# Antibody mutations at the helical face of a RidA protein

The binder, an antibody Fv, covers a largely helical surface of a bacterial RidA family protein, where alanines and larger hydrophobic side chains lie beside acidic residues.

Target sequence: MTSKSLTKPMATYVHTRRVGSLLFVAGQGSRDPVTNAYAGVTRDSMGLVTAHDIAAQTAAVLANVERALKAEGLSRADLVDVTVFLTDMGEFQAMNEVWNEFFAATPAPTRTTVAVVRLPGDNFVEMKAIAAFPT

Starting design: VH: QVQLEQSGAEVKKPGSSVKVSCKASGPDEIYFIFSWVRQAPGQGLEWMGRIFIVFDLINYAQKFQGRVTFTADKSTATSYMELRSLKSEDTAVYYCARSNPSYPRGAMDVWGLGTTVTVSS VL: DIVMTQSPLSLPVIPGEPASISCRSSQSLLNSNGDNSLDWYLQKPGQSPQLLIYLASKRFSGVPDRFSGSGSGTDFTLTISRVEAEDVGVYYCLQRIPNYPGTFGGGTKLEIK

Folding the sequences together gives this model.
């Protein structure tokens, strides 16, 4: 997958960095790389977010993680560790529903999930990941 | 509110193929699961399979494995069901349905109106 | 495939009286998280199916509270505490256990006597 399949970083960093057999994946949010739209947000007439769908947000985040992996010739099966950031831990079960679908037919990575006060942009979930190249 | 618009009725000959479309209203629908369910005249509902569009994750009912293909166009949030090698027994109404993993936890809460496919010689 | 068996096939009811529909699966639908992967749908005459109950016991938004679901494992029941004329149609259970193809029950036609 080429770098044009990923959203532009909001500051100076890269989406992925390889160290030995490990690939580090920067935190991925819910923006679609083509439209630049945040997944699953409802806005009022002033453009303020009034509601969000955490399933859509989670699906978009996992899709962005997968795009980053595919750009390096990897797949979801190569994920070894994922850190999940939620703005509301009350959405944990709904996030898990999408997660379980994503890994239904592949080994799941290790995972840590934490609540945070806020994420950049209109993100309600974000994921940072580590993958491994096959040997 | 999400609506599913299905393509129009089809009349087909045995041995041919049919491709039914299901367009979801709204840009977020690519992040959800779409199922295909058919109903032969006077019969019950029959699950054909599902696709999680954004992940391209597809499950087919064993009965249709090898005869059915699900595809999607992410830019238009449109799911497609193609059924090949049609037989008269494939005469049915074909429904698409949408599931959201968060609410109602993957159940099919939005349904299309159905597409009638008639297979006759 | 997981076989879903519904009974009765036809259920004539007097308005205002309760009704009960059974759904039995060939294997357990109980997931590791404690949920049962079983939904109930109603297809009214001439209409597309509509969701009533998800995960065996959870009522979908807008569904009247006279509808309730119960059961776990292999045996499930949809109960209507007081049947109304608008409840006429065919009721289907669906299993959707993860990593299995979904399967519907054969349906139960509810009719007003």
């Amino acid at each position: 997958m080429t770098s044009k399949s990923l959203t532009k970083p909001m500051a100076t960093y890269v989406h992925t960095r390889r160290v030995g057999s490990l690939l580090f994946v920067a935190g991925q949010g819910s923006r679609d790389p083509v439209t630049n739209a945040y997944a699953g947000v409802t806005r009022d007439s002033m453009g303020l977010v009034t509601a969000h769908d955490i399933a859509a947000q989670t699906a978009a985040v996992l899709a962005n993680v997968e795009r980053a992996l595919k750009a390096e010739g990897l797949s979801r099966a190569d994920l070894v560790d994922v850190t999940v950031f939620l703005t509301d831990m009350g959405e944990f079960q709904a996030m898990n529903e999408v997660w379980n679908e994503f890994f239904a037919a592949t080994p799941a990575p290790t995972r840590t999930t934490v609540a945070v006060v806020r994420l950049p942009g209109d993100n309600f979930v974000e994921m940072k990941a580590i993958a491994a190249f096959p040997t | 509110q999400v609506q599913l618009e299905q393509s129009g009725a089809e009349v087909k000959k045995p041995g041919s193929s049919v491709k039914v479309s299901c367009k979801a209203s709204g840009p977020d629908e690519i992040y959800f699961i779409f199922s295909w369910v058919r109903q032969a005249p006077g019969q019950g509902l029959e699950w054909m399979g599902r696709i999680f569009i954004v992940f391209d994750l597809i499950n087919y009912a064993q009965k249709f494995q090898g005869r059915v293909t699900f595809t999607a166009d992410k830019s238009t949030a449109t799911s497609y069901m193609e059924l090949r090698s049609l037989k008269s027994e494939d005469t049915a109404v074909y429904y698409c349905a949408r599931s959201n993993p968060s609410y109602p936890r993957g159940a099919m809460d939005v349904w299309g109106l159905g597409t009638t496919v008639t297979v006759s010689s | 495939d997981i076989v879903m068996t519904q009974s009765p096939l036809s259920l004539p009811v007097i308005p205002g009286e309760p009704a009960s529909i059974s759904c039995r699966s060939s294997q357990s639908l109980l997931n590791s998280n404690g949920d049962n992967s079983l939904d109930w749908y109603l297809q009214k005459p001439g209409q597309s199916p509509q969701l009533l109950i998800y995960l065996a016991s959870k009522r979908f938004s807008g569904v009247p509270d006279r509808f309730s679901g119960s059961g776990s494992g292999t045996d499930f029941t949809l109960t209507i505490s007081r049947v109304e004329a608008e409840d006429v149609g065919v009721y289907y259970c669906l299993q959707r256990i993860p990593n299995y193809p979904g399967t519907f029950g054969g349906g139960t036609k509810l009719e007003i006597k």

The structures and all effects on binding are a model's predictions, presumably reasonable but never measured. Numbering is sequential along each chain, and residues without a chain label belong to the target. Each step mutates the best design so far and is kept only if it comes out ahead.

## The hydrophobic patch and its acidic neighbors

Step 1 changes heavy-chain phenylalanine 55 to tyrosine, proline 101 to tyrosine and serine 102 to aspartate, plus light-chain aspartate 35 to threonine. It comes out far behind in the prediction, with no reliable placement on the target. The phenylalanine rests against Ala59, Leu62, Ala63, Val98 and Phe102, where a hydroxyl may fit poorly. The serine hydrogen-bonds to Asp53, which would likely repel aspartate.

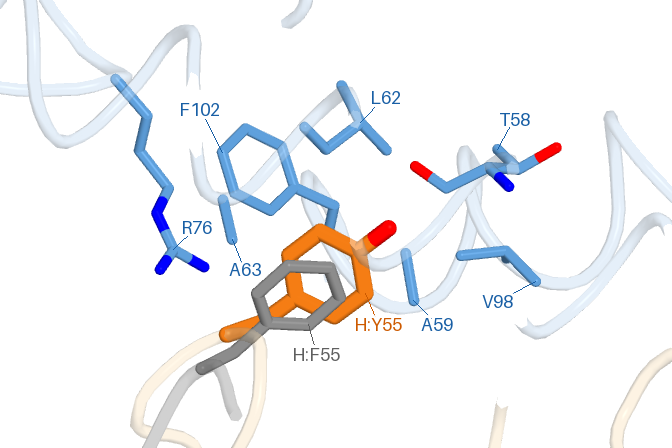
Heavy-chain phenylalanine 55 to tyrosine near Leu62, Val98 and Phe102, with the old side chain gray, the new one orange and target residues blue. Dashes in these pictures mark polar contacts in a single prediction; a bond that most other predictions lack is treated as absent in the text.

Step 2 changes heavy-chain tyrosine 31 to isoleucine, isoleucine 33 to valine and arginine 50 to proline, plus light-chain aspartate 35 to glutamate. Computed binding drops sharply. No dependable complex emerges, perhaps because the arginine's salt bridge to Glu101 is gone, along with the ring covering Ala39, Ala56, Ala59 and Ala60.

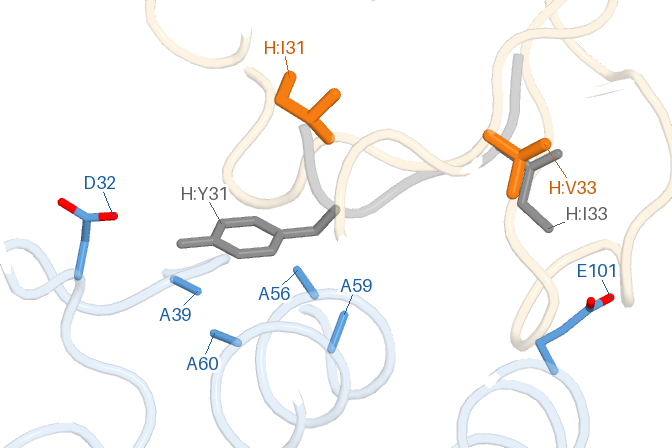
Heavy-chain tyrosine 31 to isoleucine and isoleucine 33 to valine, with Ala56, Ala59 and Glu101.

Step 3, heavy-chain valine 54 to lysine, serine 102 to tryptophan and arginine 105 to isoleucine, is strongly disfavored by the calculation. The binder's position is uncertain. The mutations remove the hydroxyl that bonds to Asp53 and the charge that pairs with Glu97.

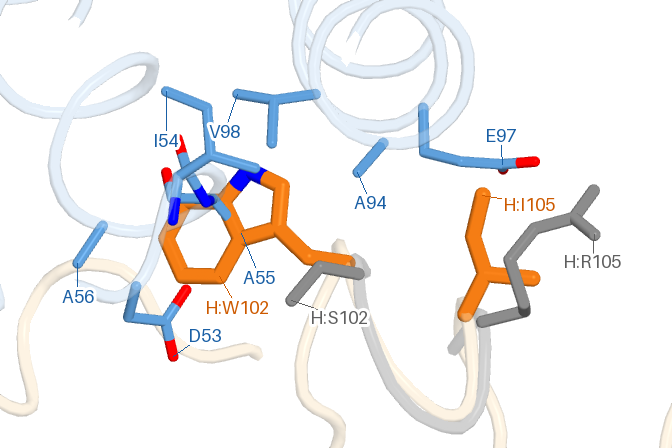
Heavy-chain serine 102 to tryptophan and arginine 105 to isoleucine, with Asp53 and Glu97.

Step 4 changes heavy-chain aspartate 28 to serine, phenylalanine 52 to histidine and serine 102 to leucine, plus light-chain asparagine 99 to histidine. The set is predicted to be very harmful and gives no trustworthy complex. Leucine cannot hydrogen-bond to Asp53, and histidine is more polar than the ring that lies against Ala59 and Glu101.

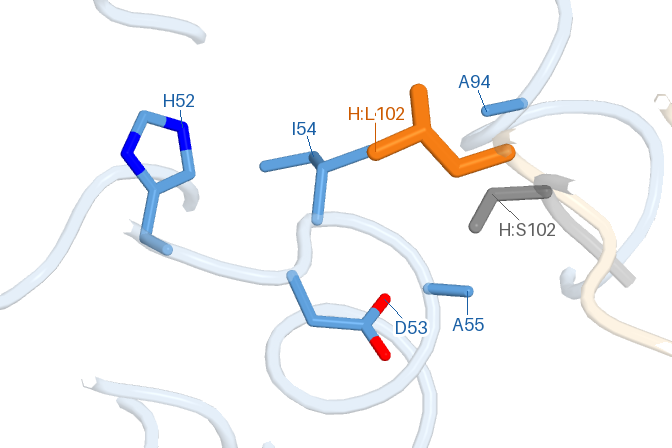
Heavy-chain serine 102 to leucine, with Asp53, Ile54 and Ala55.

## The alanine-rich face and Glu101

In step 5, heavy-chain tyrosine 31 to glutamine, phenylalanine 32 to tyrosine, asparagine 100 to proline and arginine 105 to methionine send computed binding far down. The docking is unreliable. Glutamine may cover the alanines poorly, while the asparagine's bond to Asp53 and the arginine's bridge to Glu97 are both forfeited.

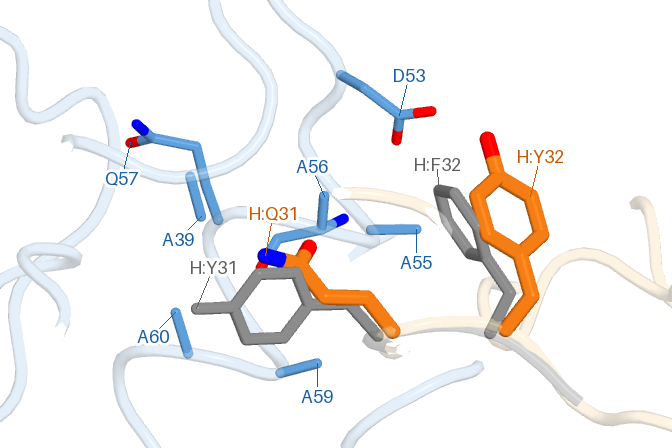
Heavy-chain tyrosine 31 to glutamine and phenylalanine 32 to tyrosine, with Asp53, Ala56 and Ala59.

Step 6, heavy-chain isoleucine 33 to asparagine, arginine 50 to isoleucine, leucine 57 to phenylalanine and arginine 105 to valine, falls far behind in the prediction. The model cannot place it with confidence, plausibly because nonpolar side chains replace the partners of both Glu97 and Glu101.

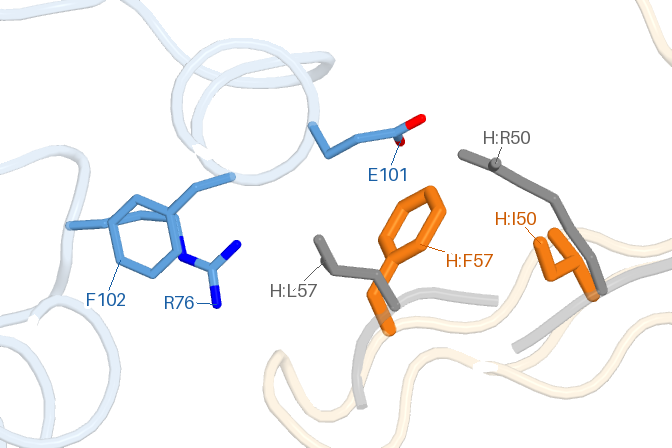
Heavy-chain leucine 57 to phenylalanine and arginine 50 to isoleucine, with Arg76, Glu101 and Phe102.

Step 7 changes heavy-chain tyrosine 31 to isoleucine, isoleucine 33 to proline and arginine 50 to glycine. The calculation heavily disfavors it and finds no convincing arrangement. Glu101 loses its charged partner, and proline and glycine may also unsettle the binder's loops.

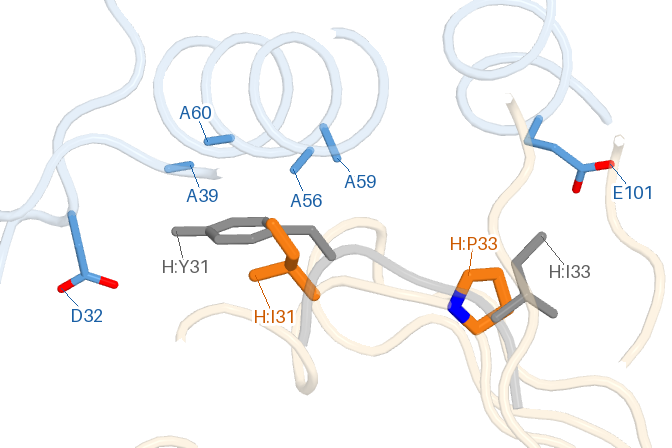
Heavy-chain tyrosine 31 to isoleucine and isoleucine 33 to proline, with Ala39, Ala59 and Glu101.

With heavy-chain tyrosine 31 to tryptophan, arginine 50 to lysine, phenylalanine 55 to proline and asparagine 100 to phenylalanine, step 8 lowers computed binding greatly. Its placement is doubtful. Lysine preserves the charge near Glu101, but proline probably cannot span the hydrophobic patch, and phenylalanine offers Asp53 no hydrogen bond.

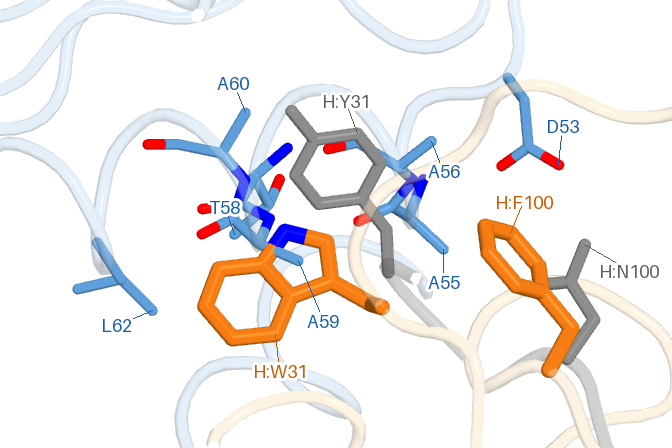
Heavy-chain tyrosine 31 to tryptophan and asparagine 100 to phenylalanine, with Asp53, Ala56 and Ala59.

Step 9 combines heavy-chain tyrosine 31 to histidine, arginine 50 to isoleucine and arginine 105 to phenylalanine with light-chain asparagine 33 to aspartate. It is predicted to do great harm, leaving the complex unresolved. The salt-bridging arginines disappear, and the new aspartate may sit uncomfortably near Glu97.

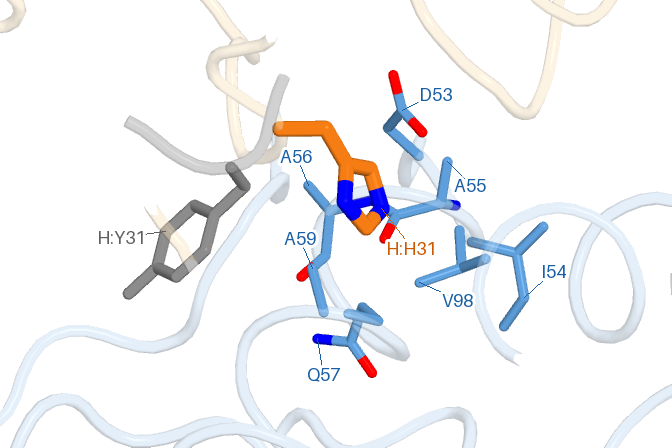
Heavy-chain tyrosine 31 to histidine, with Ala55, Ala56 and Ala59.

Step 10, heavy-chain tyrosine 31 to arginine, leucine 57 to arginine and serine 102 to proline, comes out far behind in the prediction. No firm orientation is found. The added charges replace a ring over alanines and a leucine that grazes Arg76, neither an obvious site for a cation, and proline gives up the bond to Asp53.

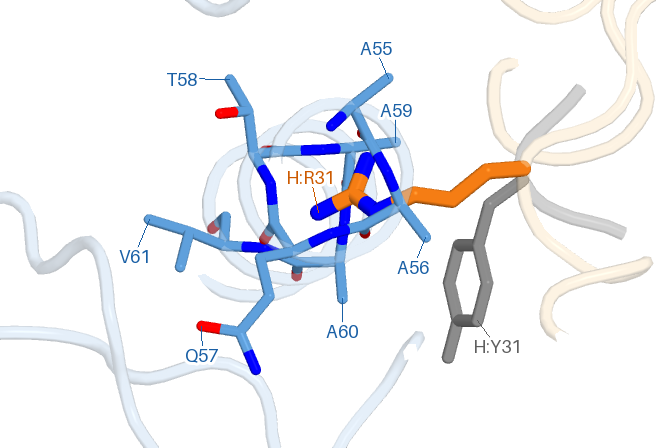
Heavy-chain tyrosine 31 to arginine, with Ala56, Ala59 and Ala60.

Step 11 changes heavy-chain arginine 50 to threonine, leucine 57 to glycine, proline 101 to threonine and serine 102 to methionine. Computed binding plunges, and the fit is uncertain. Partners for Glu101 and Asp53 vanish together, while a hydroxyl arrives where proline meets the nonpolar Ala55 and Val98.

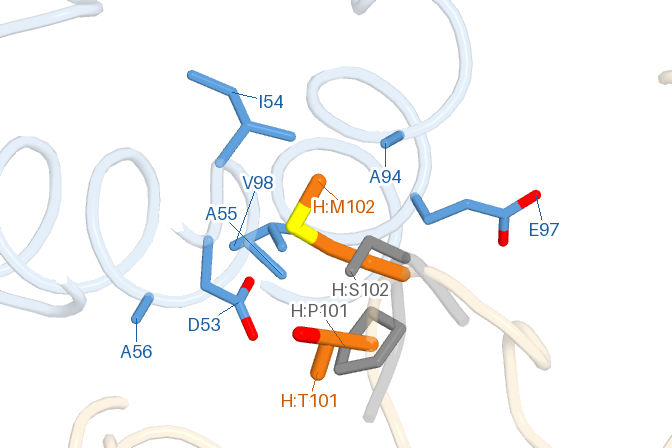
Heavy-chain proline 101 to threonine and serine 102 to methionine, with Asp53, Ala55 and Val98.

The calculation strongly disfavors step 12, heavy-chain tyrosine 31 to valine, phenylalanine 52 to serine, phenylalanine 55 to isoleucine and proline 101 to arginine. It yields no credible docking. The rings surrounding Ala59 all give way to smaller side chains, probably leaving the helix poorly covered.

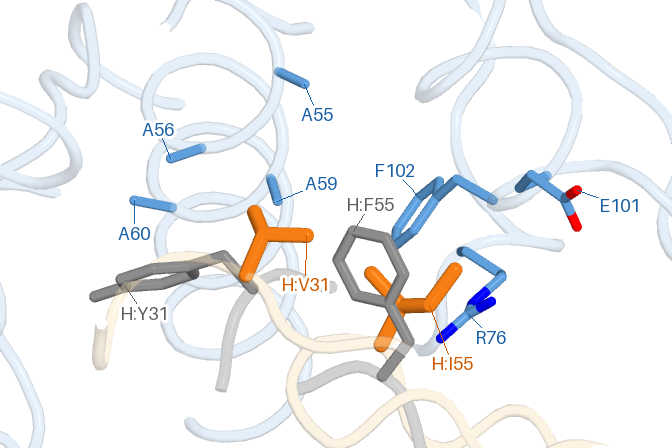
Heavy-chain phenylalanine 55 to isoleucine and tyrosine 31 to valine, with Ala56, Ala59 and Phe102.

## The surface from Asp53 to Glu97

Step 13, heavy-chain phenylalanine 32 to tyrosine, valine 54 to tyrosine and arginine 105 to asparagine, is predicted to be very harmful. The binder docks differently, and neither tyrosine holds a lasting contact. The asparagine bonds to the Val49 backbone, so the lost Glu97 salt bridge may have helped orient the binder.

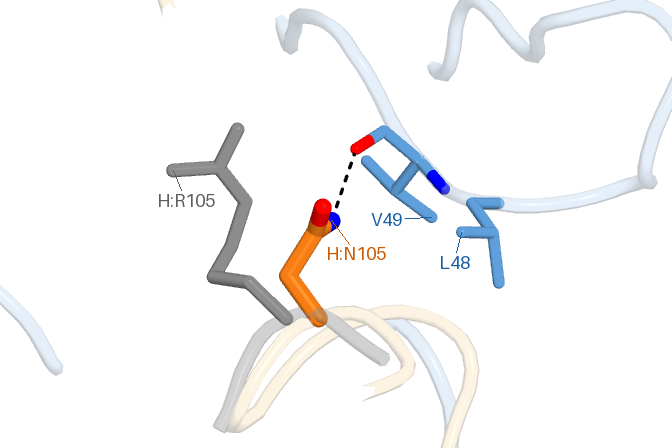
Heavy-chain arginine 105 to asparagine, with Leu48 and Val49.

Step 14 changes heavy-chain proline 101 to valine and glycine 106 to arginine, plus light-chain proline 98 to glutamine. Computed binding goes up, and this becomes the best design so far. Valine keeps the proline's contacts with Ala55 and Val98 and adds Glu97. Where glycine had no lasting contact, arginine forms salt bridges to Glu97 and Glu101 and bonds to the Glu97 backbone. That charge pairing is a plausible source of the gain, though no variant isolates it. The glutamine stays off the target, and heavy-chain Phe32 loosens from Asp53 and Ala56.

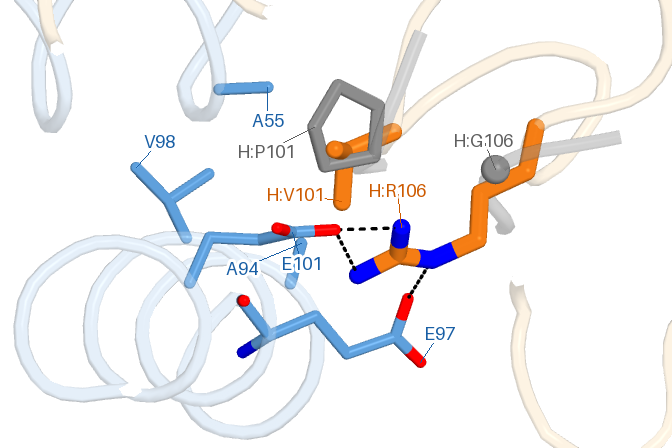
Heavy-chain proline 101 to valine and glycine 106 to arginine, with Ala55, Glu97, Val98 and Glu101.

Step 15 changes heavy-chain phenylalanine 32 to tyrosine and asparagine 100 to serine, plus light-chain aspartate 35 to glycine and isoleucine 97 to leucine. It comes out ahead in the prediction and is carried forward. The tyrosine, also present in steps 5 and 13, here restores contact with Asp53 and Ala56, and serine keeps the Asp53 hydrogen bond. Heavy-chain Tyr31 gains a bond to Asp32, while heavy-chain Arg106 loses its backbone bond. Neither light-chain position touches the target steadily, so contacts cannot explain their share.

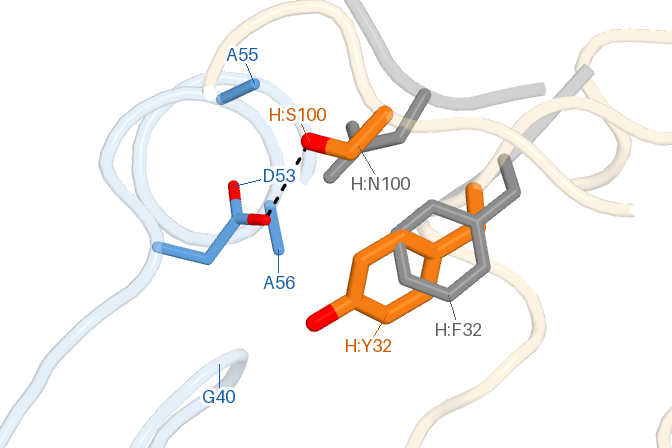
Heavy-chain phenylalanine 32 to tyrosine and asparagine 100 to serine, with Asp53 and Ala56.

## The helical surface around Val98

Step 16, heavy-chain aspartate 28 to glutamate, phenylalanine 55 to lysine, valine 101 to isoleucine and serine 102 to phenylalanine, drives computed binding far down. No reliable complex results. Lysine brings charge to the hydrophobic patch, and phenylalanine removes the hydroxyl from a serine that bonds to Asp53 and the backbone of Ile54 and Ala55.

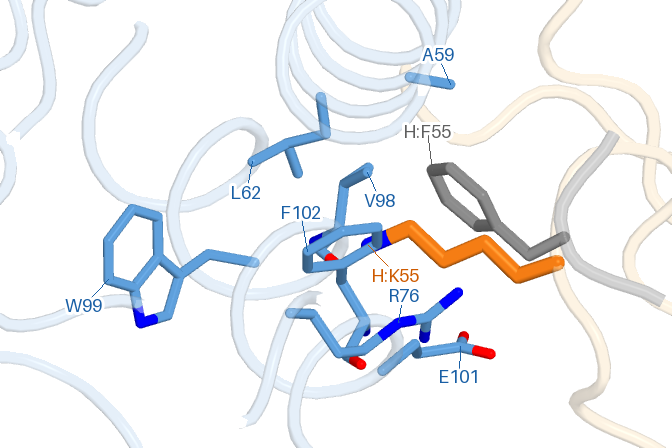
Heavy-chain phenylalanine 55 to lysine, with Ala59, Leu62 and Phe102.

Step 17 changes heavy-chain phenylalanine 52 to tyrosine, leucine 57 to isoleucine and valine 101 to leucine, plus light-chain glutamine 98 to proline. The calculation puts it far behind. The binder shifts: the tyrosine loses Ala59 and Val98, the isoleucine moves to Arg76 and Phe102, and the new leucine only grazes the target. Heavy-chain Lys74 also approaches the like-charged Arg67. The larger side chains at heavy-chain 52 and 101 may not fit beside Val98.

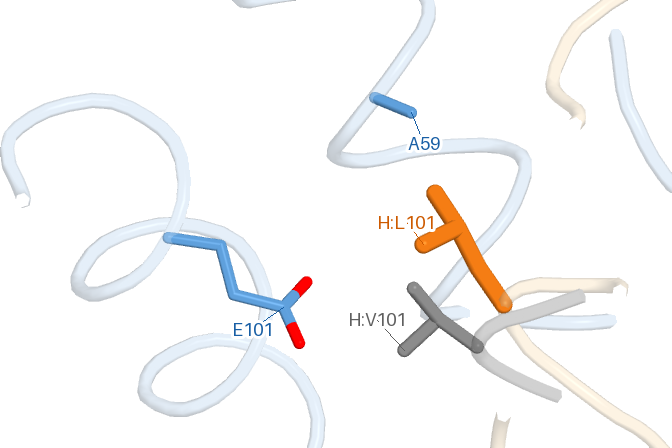
Heavy-chain valine 101 to leucine, with Ala59 and Glu101.

## What the target wants from a binder

The best design overall is that of step 15, which includes the mutations of step 14. It comes out far ahead of the start, with a confidently predicted interface.

Final design: VH: QVQLEQSGAEVKKPGSSVKVSCKASGPDEIYYIFSWVRQAPGQGLEWMGRIFIVFDLINYAQKFQGRVTFTADKSTATSYMELRSLKSEDTAVYYCARSSVSYPRRAMDVWGLGTTVTVSS VL: DIVMTQSPLSLPVIPGEPASISCRSSQSLLNSNGGNSLDWYLQKPGQSPQLLIYLASKRFSGVPDRFSGSGSGTDFTLTISRVEAEDVGVYYCLQRLQNYPGTFGGGTKLEIK

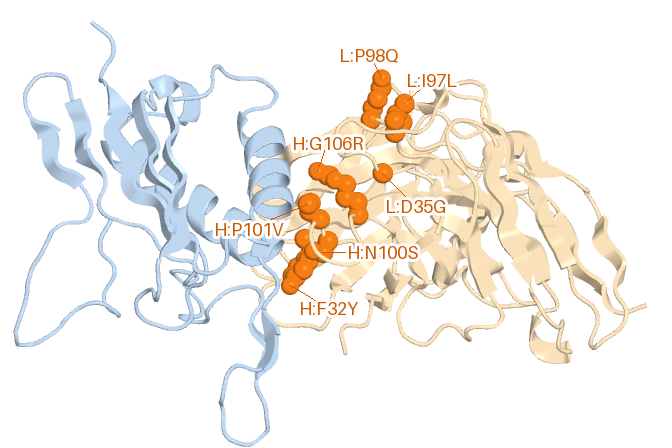
The final complex, with the target pale blue, the binder pale orange and side chains that differ from the start as orange spheres.

The predictions favor aromatic rings over the helical face: heavy-chain Tyr31 and Tyr32 around Ala56, and heavy-chain Phe52 and Phe55 across Ala59, Val98 and the Leu62 patch. They favor a compact nonpolar valine at heavy-chain 101, between Ala55 and Val98. The acidic residues are matched by small hydrogen-bond donors, heavy-chain Ser100 and Ser102, at Asp53, and by heavy-chain Arg50 and Arg106 at Glu101, the latter also reaching Glu97.

The calculation disfavors designs that strip the rings or the arginines at heavy-chain 50 and 105, add charge to the hydrophobic patch, or put bulk, proline or an acid at heavy-chain 102. Because every step combines mutations, these preferences remain inferences for any single position.